Side-chain chemistry at the interface of a minibinder with 5-formyltetrahydrofolate cyclo-ligase

A surface that sets aromatic rings among arginines and exposed loop backbone asks a binder to cover nonpolar groups without stranding the polar ones beside them. The site examined here, on 5-formyltetrahydrofolate cyclo-ligase from Roseovarius, is of this kind. All structures are computed, and each change in binding is a model's prediction rather than a measurement.

The target sequence is: MTEIGSSQWRRDMRADLIARRQEIPVAQRNKADAKLAHMLGEYIGDVAGKVVSIYWPFRGEPDLRTFAKACRQQGAVIALPVVVEKAAPLAFREWADGMSLDRGVWNIPIPPADAPKVMPDIVIAPVVGADADNYRLGYGGGFFDRTLEHLRQSKAAKAIGVGYAEQRMETIYPHKYDIPMDHMILVDT

The starting design, a 63-residue helical minibinder, is: MSKKEEAIEILEQMWIEIRGMAAYALEMIDKDPENKEFYESKFKFLDSMLNEIEDALDDLEDQ

Structure prediction before any mutation:
Amino acid sequence: MTEIGSSQWRRDMRADLIARRQEIPVAQRNKADAKLAHMLGEYIGDVAGKVVSIYWPFRGEPDLRTFAKACRQQGAVIALPVVVEKAAPLAFREWADGMSLDRGVWNIPIPPADAPKVMPDIVIAPVVGADADNYRLGYGGGFFDRTLEHLRQSKAAKAIGVGYAEQRMETIYPHKYDIPMDHMILVDT
Amino acid sequence: MSKKEEAIEILEQMWIEIRGMAAYALEMIDKDPENKEFYESKFKFLDSMLNEIEDALDDLEDQ
């Protein structure tokens, strides 16, 4: 018997929501991702001179790399979160289409170590689940929230959660220290 | 910072790095179909490690 809001409940919910997201057919996903990119553009507006952080998609997450390329063409800097120091907040490094991946031991798709560190104005995060109060269910841990808090000590960073309509939940049963997204876009497939 | 907090942060950093490797393997299944089975196997292994880290993070946060 799984207690609502417990770690087991969250594991079960994540597994179910990820599986449903991964079952979305490619054609529907491509159409939904284009629609999501449009809605992001409408919400964000003028990106010239802004730093926009994205993510590298996996587990059926929306693919925003075409959106990121369009932002760069409009004068934005695109960034990816990276681990720079043990037990420290994530840093963000500039990323560009065609940039070499780190091909060391792990072949990680991250910006090279010499890519400039930047401070995002906008942080776009994928959701496994999202509720009506803009709380995000992620993959676990508080890393995103702590990174956002740290970033906000220097800059008024805006957090945007993105996903598909299937990821909508009545509530994620947020913890006391969870930070809601400033905006949430769950696109219909 | 407590030992629990240190463990959580280390697990989170491992998750970020392993996620990158998994995402790369997943992308290469389509981009390098001649080596599809290699990348599928690599992704499966890495994804299982991510699941274990996620479970551990949930258990630690429930304490």

Mutations always refer to the binder. Each variant is made from, and compared with, the working design, meaning the best so far.

E27→S leaves predicted binding unchanged. In the first helix, the glutamate hydrogen-bonds to the target's W56 and forms a salt bridge with its R65. Serine only grazes R65, so these polar links appear dispensable.

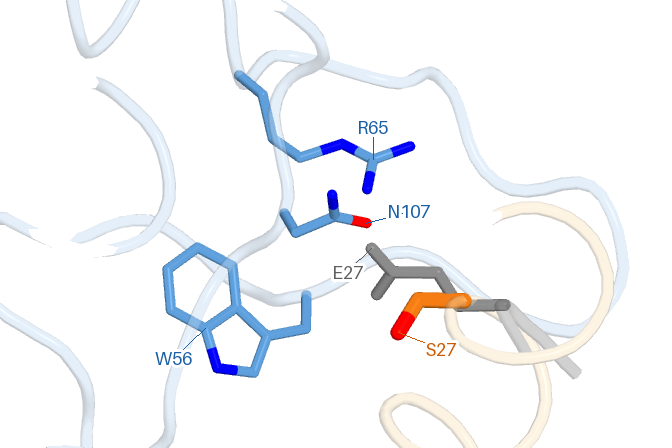
E27→S beside target W56, R65 and N107, with the old side chain gray, the new one orange and target residues blue. These views use one predicted model apiece and draw its polar contacts as dashes; only those that persist from model to model count as bonds in the text.

L26→H is predicted to be harmless. Leucine rests against the target's F58, whereas histidine finds no stable partner. This part of the covering over F58 seems to contribute little.

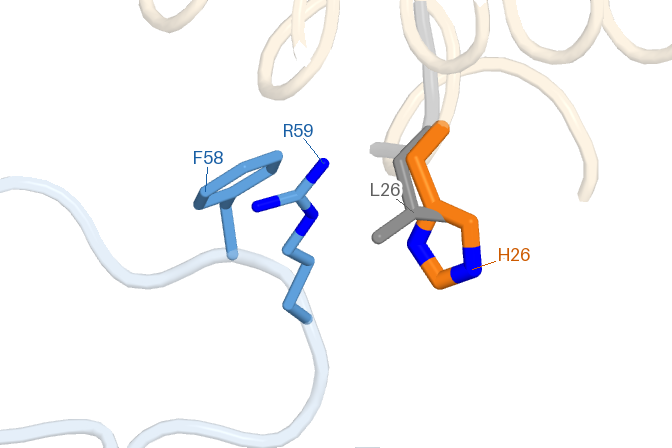
L26→H with target F58 and R59.

E12→K + E17→M ranks level with the working design. Lysine stays against target G141 and F143 but gives up the salt bridge to R146, and its backbone hydrogen bond goes to G141 in place of G142 and F143. Methionine settles onto target V83 and I108, which E17 scarcely reaches. A gain may be offsetting a loss.

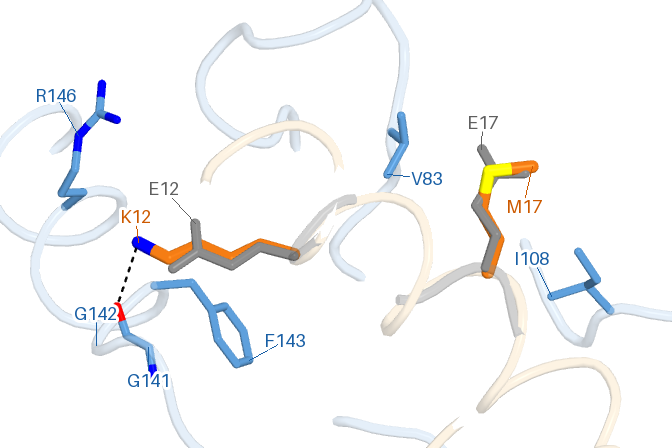
E12→K + E17→M with target V83, I108, G141, F143 and R146.

With E54→R, predicted affinity falls sharply. This second-helix glutamate pairs with the target's R59 and lies against its Y139, and the variant cannot be placed on the target with confidence. The likely cause is repulsion from a positive charge brought next to R59.

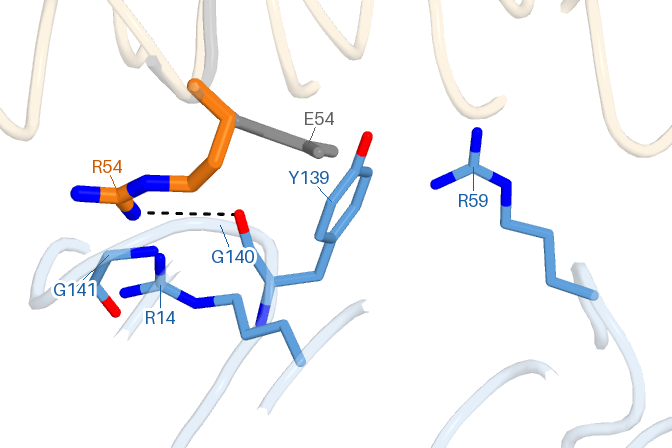
E54→R with target R14, R59 and Y139.

E27→Y makes no appreciable difference to predicted binding. Like serine, tyrosine loses the bond to target W56 and only brushes R65, so the ring finds no useful surface here.

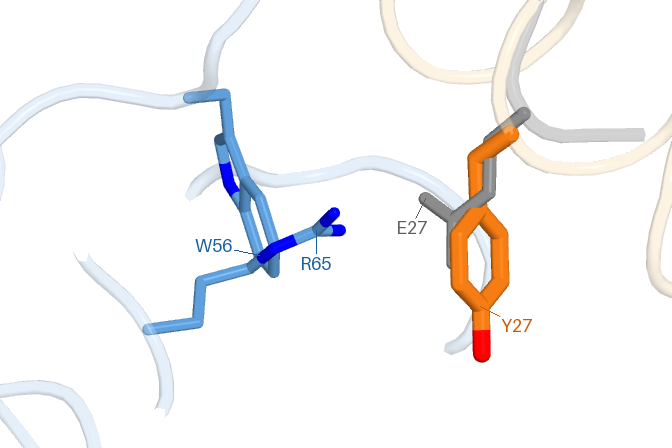
E27→Y with target W56 and R65.

The calculation is indifferent to I10→Y + R19→K. Tyrosine takes over isoleucine's contact with target K86. Lysine, like arginine, bonds to the backbone of target W56 and leans on F58, but it loses the salt bridge to the target's E61, apparently at little cost.

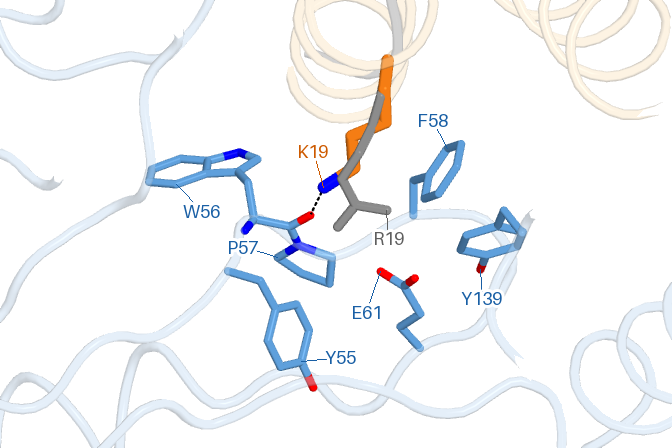
R19→K with target W56, F58 and E61.

E9→L + L50→Y is disfavored by the calculation. Position 9 trades a salt bridge with target R146 for contact with A87. In the second helix, tyrosine extends from leucine's partner, target F58, onto R59 and Y139, while the binder's W15 and L26 come away from F58. The larger ring may displace its neighbors, although either mutation could be responsible.

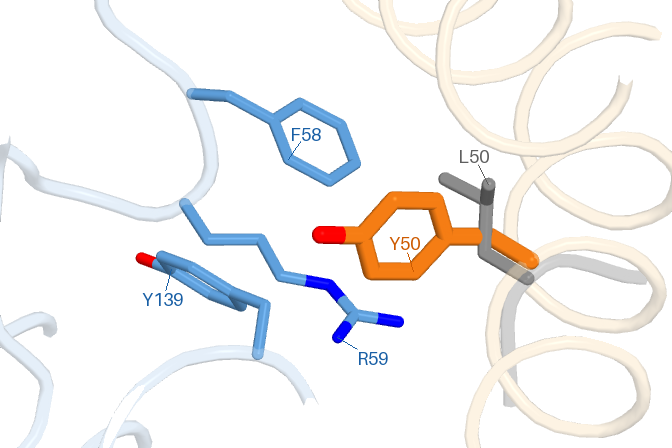
L50→Y with target F58, R59 and Y139.

For E12→S + Q13→N, predicted affinity holds steady. Serine keeps contact with target F143 and hydrogen-bonds to R146, but leaves the glycine loop. Glutamine bonds to the backbone of target E85, A87 and A88, of which the shorter asparagine reaches only A87, while still touching V83. The full network seems unnecessary.

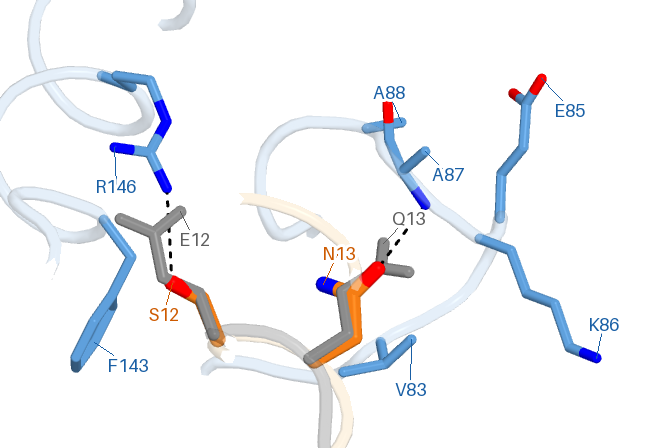
E12→S + Q13→N with target V83, E85, A87, A88, F143 and R146.

L50→V reduces predicted binding. Valine still touches target F58 and adds R59, yet distant contacts loosen, including those of the binder's E12 with target G141 and G142. Since the tyrosine variant also disturbs E12, leucine may have the shape that seats the helices best over F58.

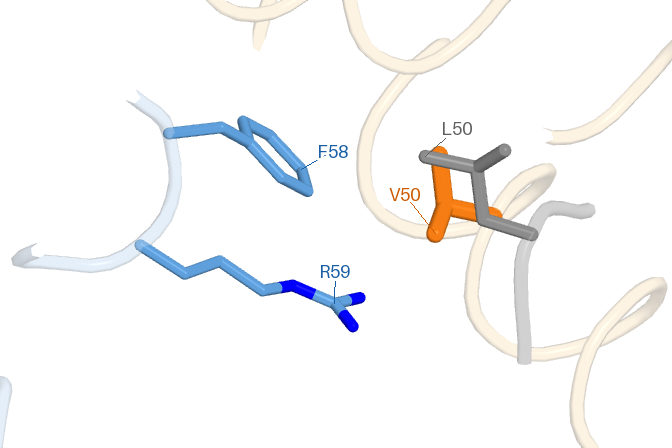
L50→V with target F58 and R59.

D59→E is neutral in the calculation. Aspartate forms a salt bridge with the target's R11, which the longer glutamate hardly touches. This ion pair, near the binder's C-terminus, appears to carry little weight.

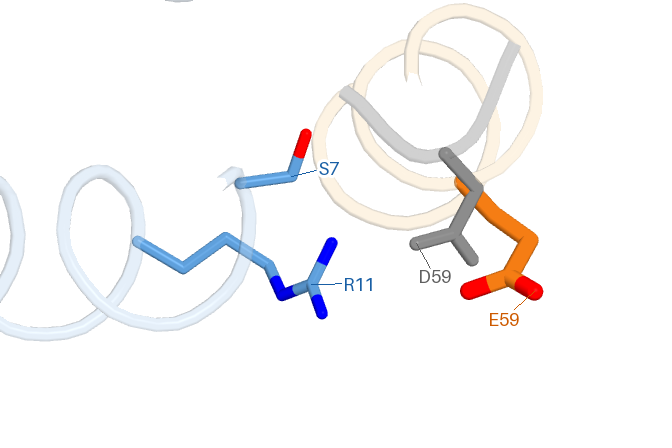
D59→E with target S7 and R11.

Predicted binding is also unchanged by N51→L. Leucine cannot reproduce asparagine's hydrogen bond to target R59 and makes only glancing contact. The binder's D47 and E54 still pair with that arginine, which may explain the tolerance.

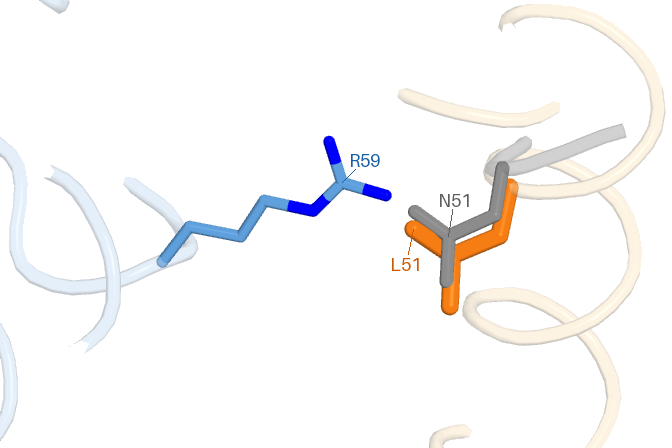
N51→L with target R59.

E27→D + L57→Q ranks about the same as the working design. Aspartate preserves the salt bridge to target R65 without the bond to W56. Glutamine lies against target G141, which leucine only skims, but the closer approach brings no evident benefit.

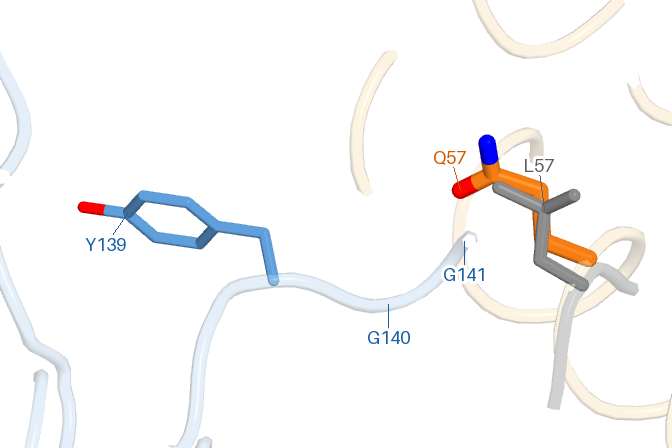
L57→Q with target Y139, G140 and G141.

Q13→R is predicted to be harmless. Arginine retains contact with target V83 and K86 and the bond to the E85 backbone, while losing F143, A87 and A88. Polar side chains of quite different lengths thus seem to fit along this loop.

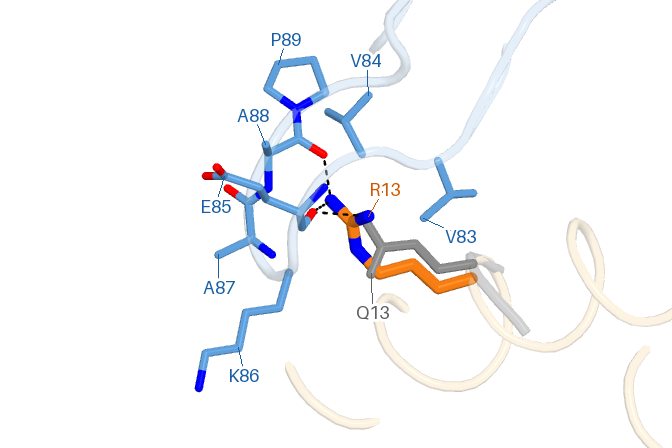
Q13→R with target V83, E85, K86, A87 and A88.

Predicted affinity falls with I8→V + W15→M. Neither residue at position 8 makes steady contact with the target. Tryptophan, however, spans target F58 and Y139, whereas methionine barely reaches Y139 and G140. Loss of the broad aromatic face is the likelier explanation, though an effect of valine on the helix cannot be excluded.

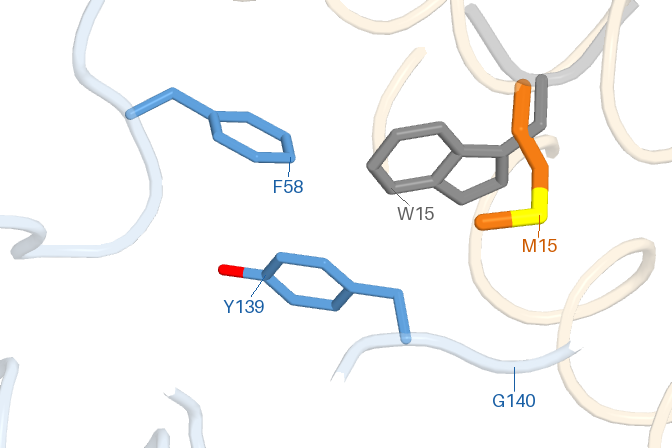
W15→M with target F58, Y139 and G140.

E12→S + I16→M improves predicted binding. Serine keeps only the contact with target F143, and methionine lies on L90 and F143 without isoleucine's contact with V83. These changes do not explain the gain, although a flexible methionine may fit the hydrophobic patch better. Serine brought no net gain alongside N13, which hints at M16, but neither mutation is tested alone. Both enter the working design.

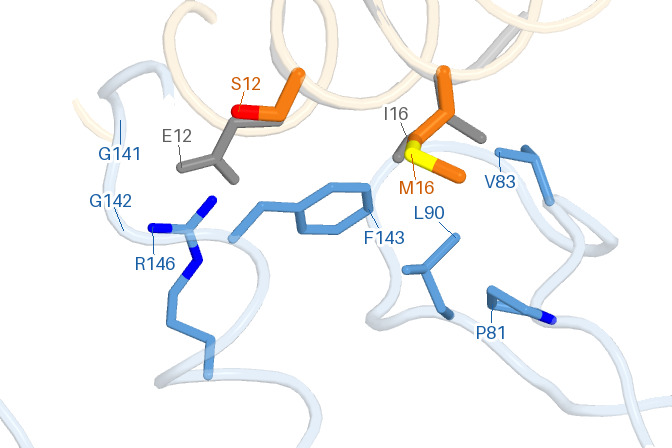
E12→S + I16→M with target V83, L90, F143 and R146.

On this new background, E27→V + D47→E leaves predicted binding unchanged. Valine replaces the polar links to target W56 and R65 with nonpolar contact on W56. Glutamate maintains aspartate's salt bridge to target R59, suggesting that either length of acid serves at position 47.

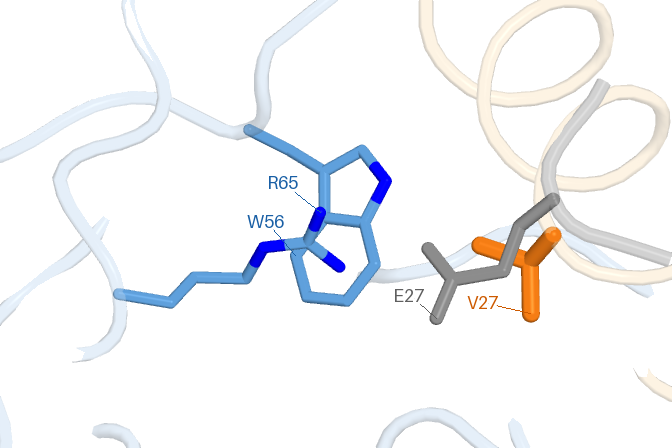
E27→V with target W56 and R65.

L26→E is favored by the calculation. Glutamate preserves leucine's contact with target F58 and adds a hydrogen bond to the R59 backbone. Its methylene groups can cover the ring while its carboxylate accepts the bond, a plausible advantage over histidine, which held neither contact in the earlier background. Elsewhere, the binder's S12 gains a bond to target R146 and its M16 meets V83. The mutation is carried forward.

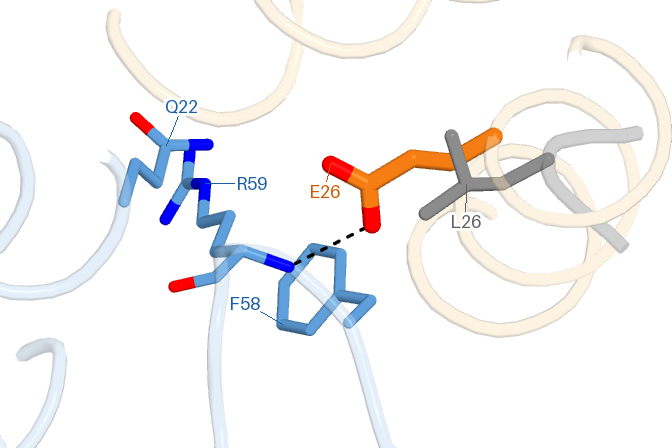
L26→E with target Q22, F58 and R59.

E9→Q + A23→M ranks far worse. Glutamine stays against target A87 and A88 and bonds to the A88 backbone, but it leaves F143, and the salt bridge to R146 becomes a hydrogen bond. Methionine reaches beyond alanine's partner, target F58, to W56. Meanwhile the binder's W15 loses F58 and its R19 loses the target's E61. Crowding at position 23, the missing charge at position 9, or both could account for the decline.

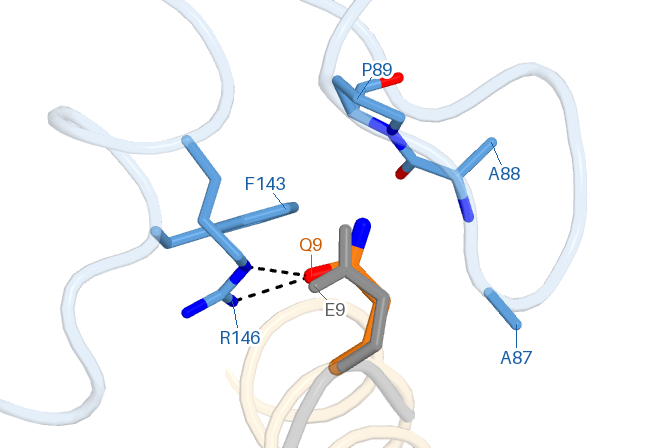
E9→Q with target A87, A88, F143 and R146.

The best design overall carries E12→S + I16→M + L26→E. It ranks far better than the starting design, and its interface is predicted with confidence.

Its sequence is: MSKKEEAIEILSQMWMEIRGMAAYAEEMIDKDPENKEFYESKFKFLDSMLNEIEDALDDLEDQ

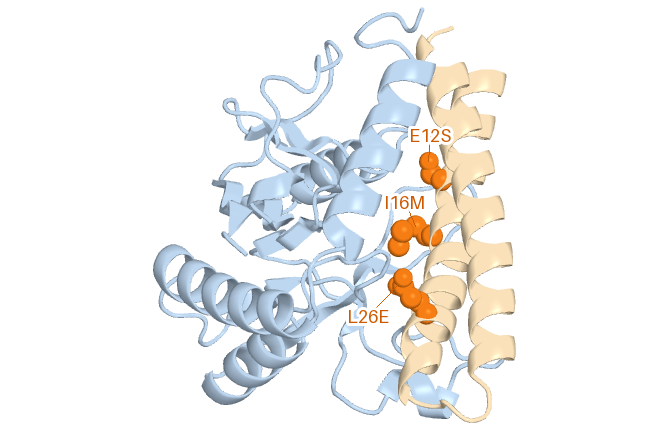
The final complex, with the target pale blue, the binder pale orange and side chains that differ from the start as orange spheres.

The predictions favor a binder that fits closely around the target's F58 and Y139, with a broad aromatic side chain at binder position 15, leucine at 50 and an acid at 54 facing target R59. Glutamate is preferred at 26, where it joins ring contact to a backbone hydrogen bond. Serine at 12 and methionine at 16 are favored as a pair beside target F143, with the methionine lying on P81, V83 and L90 in the final model. Binder positions 13, 27, 51 and 59 tolerate the replacements tried.

The clearest things to avoid are a positive charge at binder position 54 and a smaller, branched residue at 50. On the weaker evidence of paired mutations, the predictions also favor keeping tryptophan at 15, a small residue at 23 and an acid at 9 opposite target R146, and avoiding a bulky ring at 50.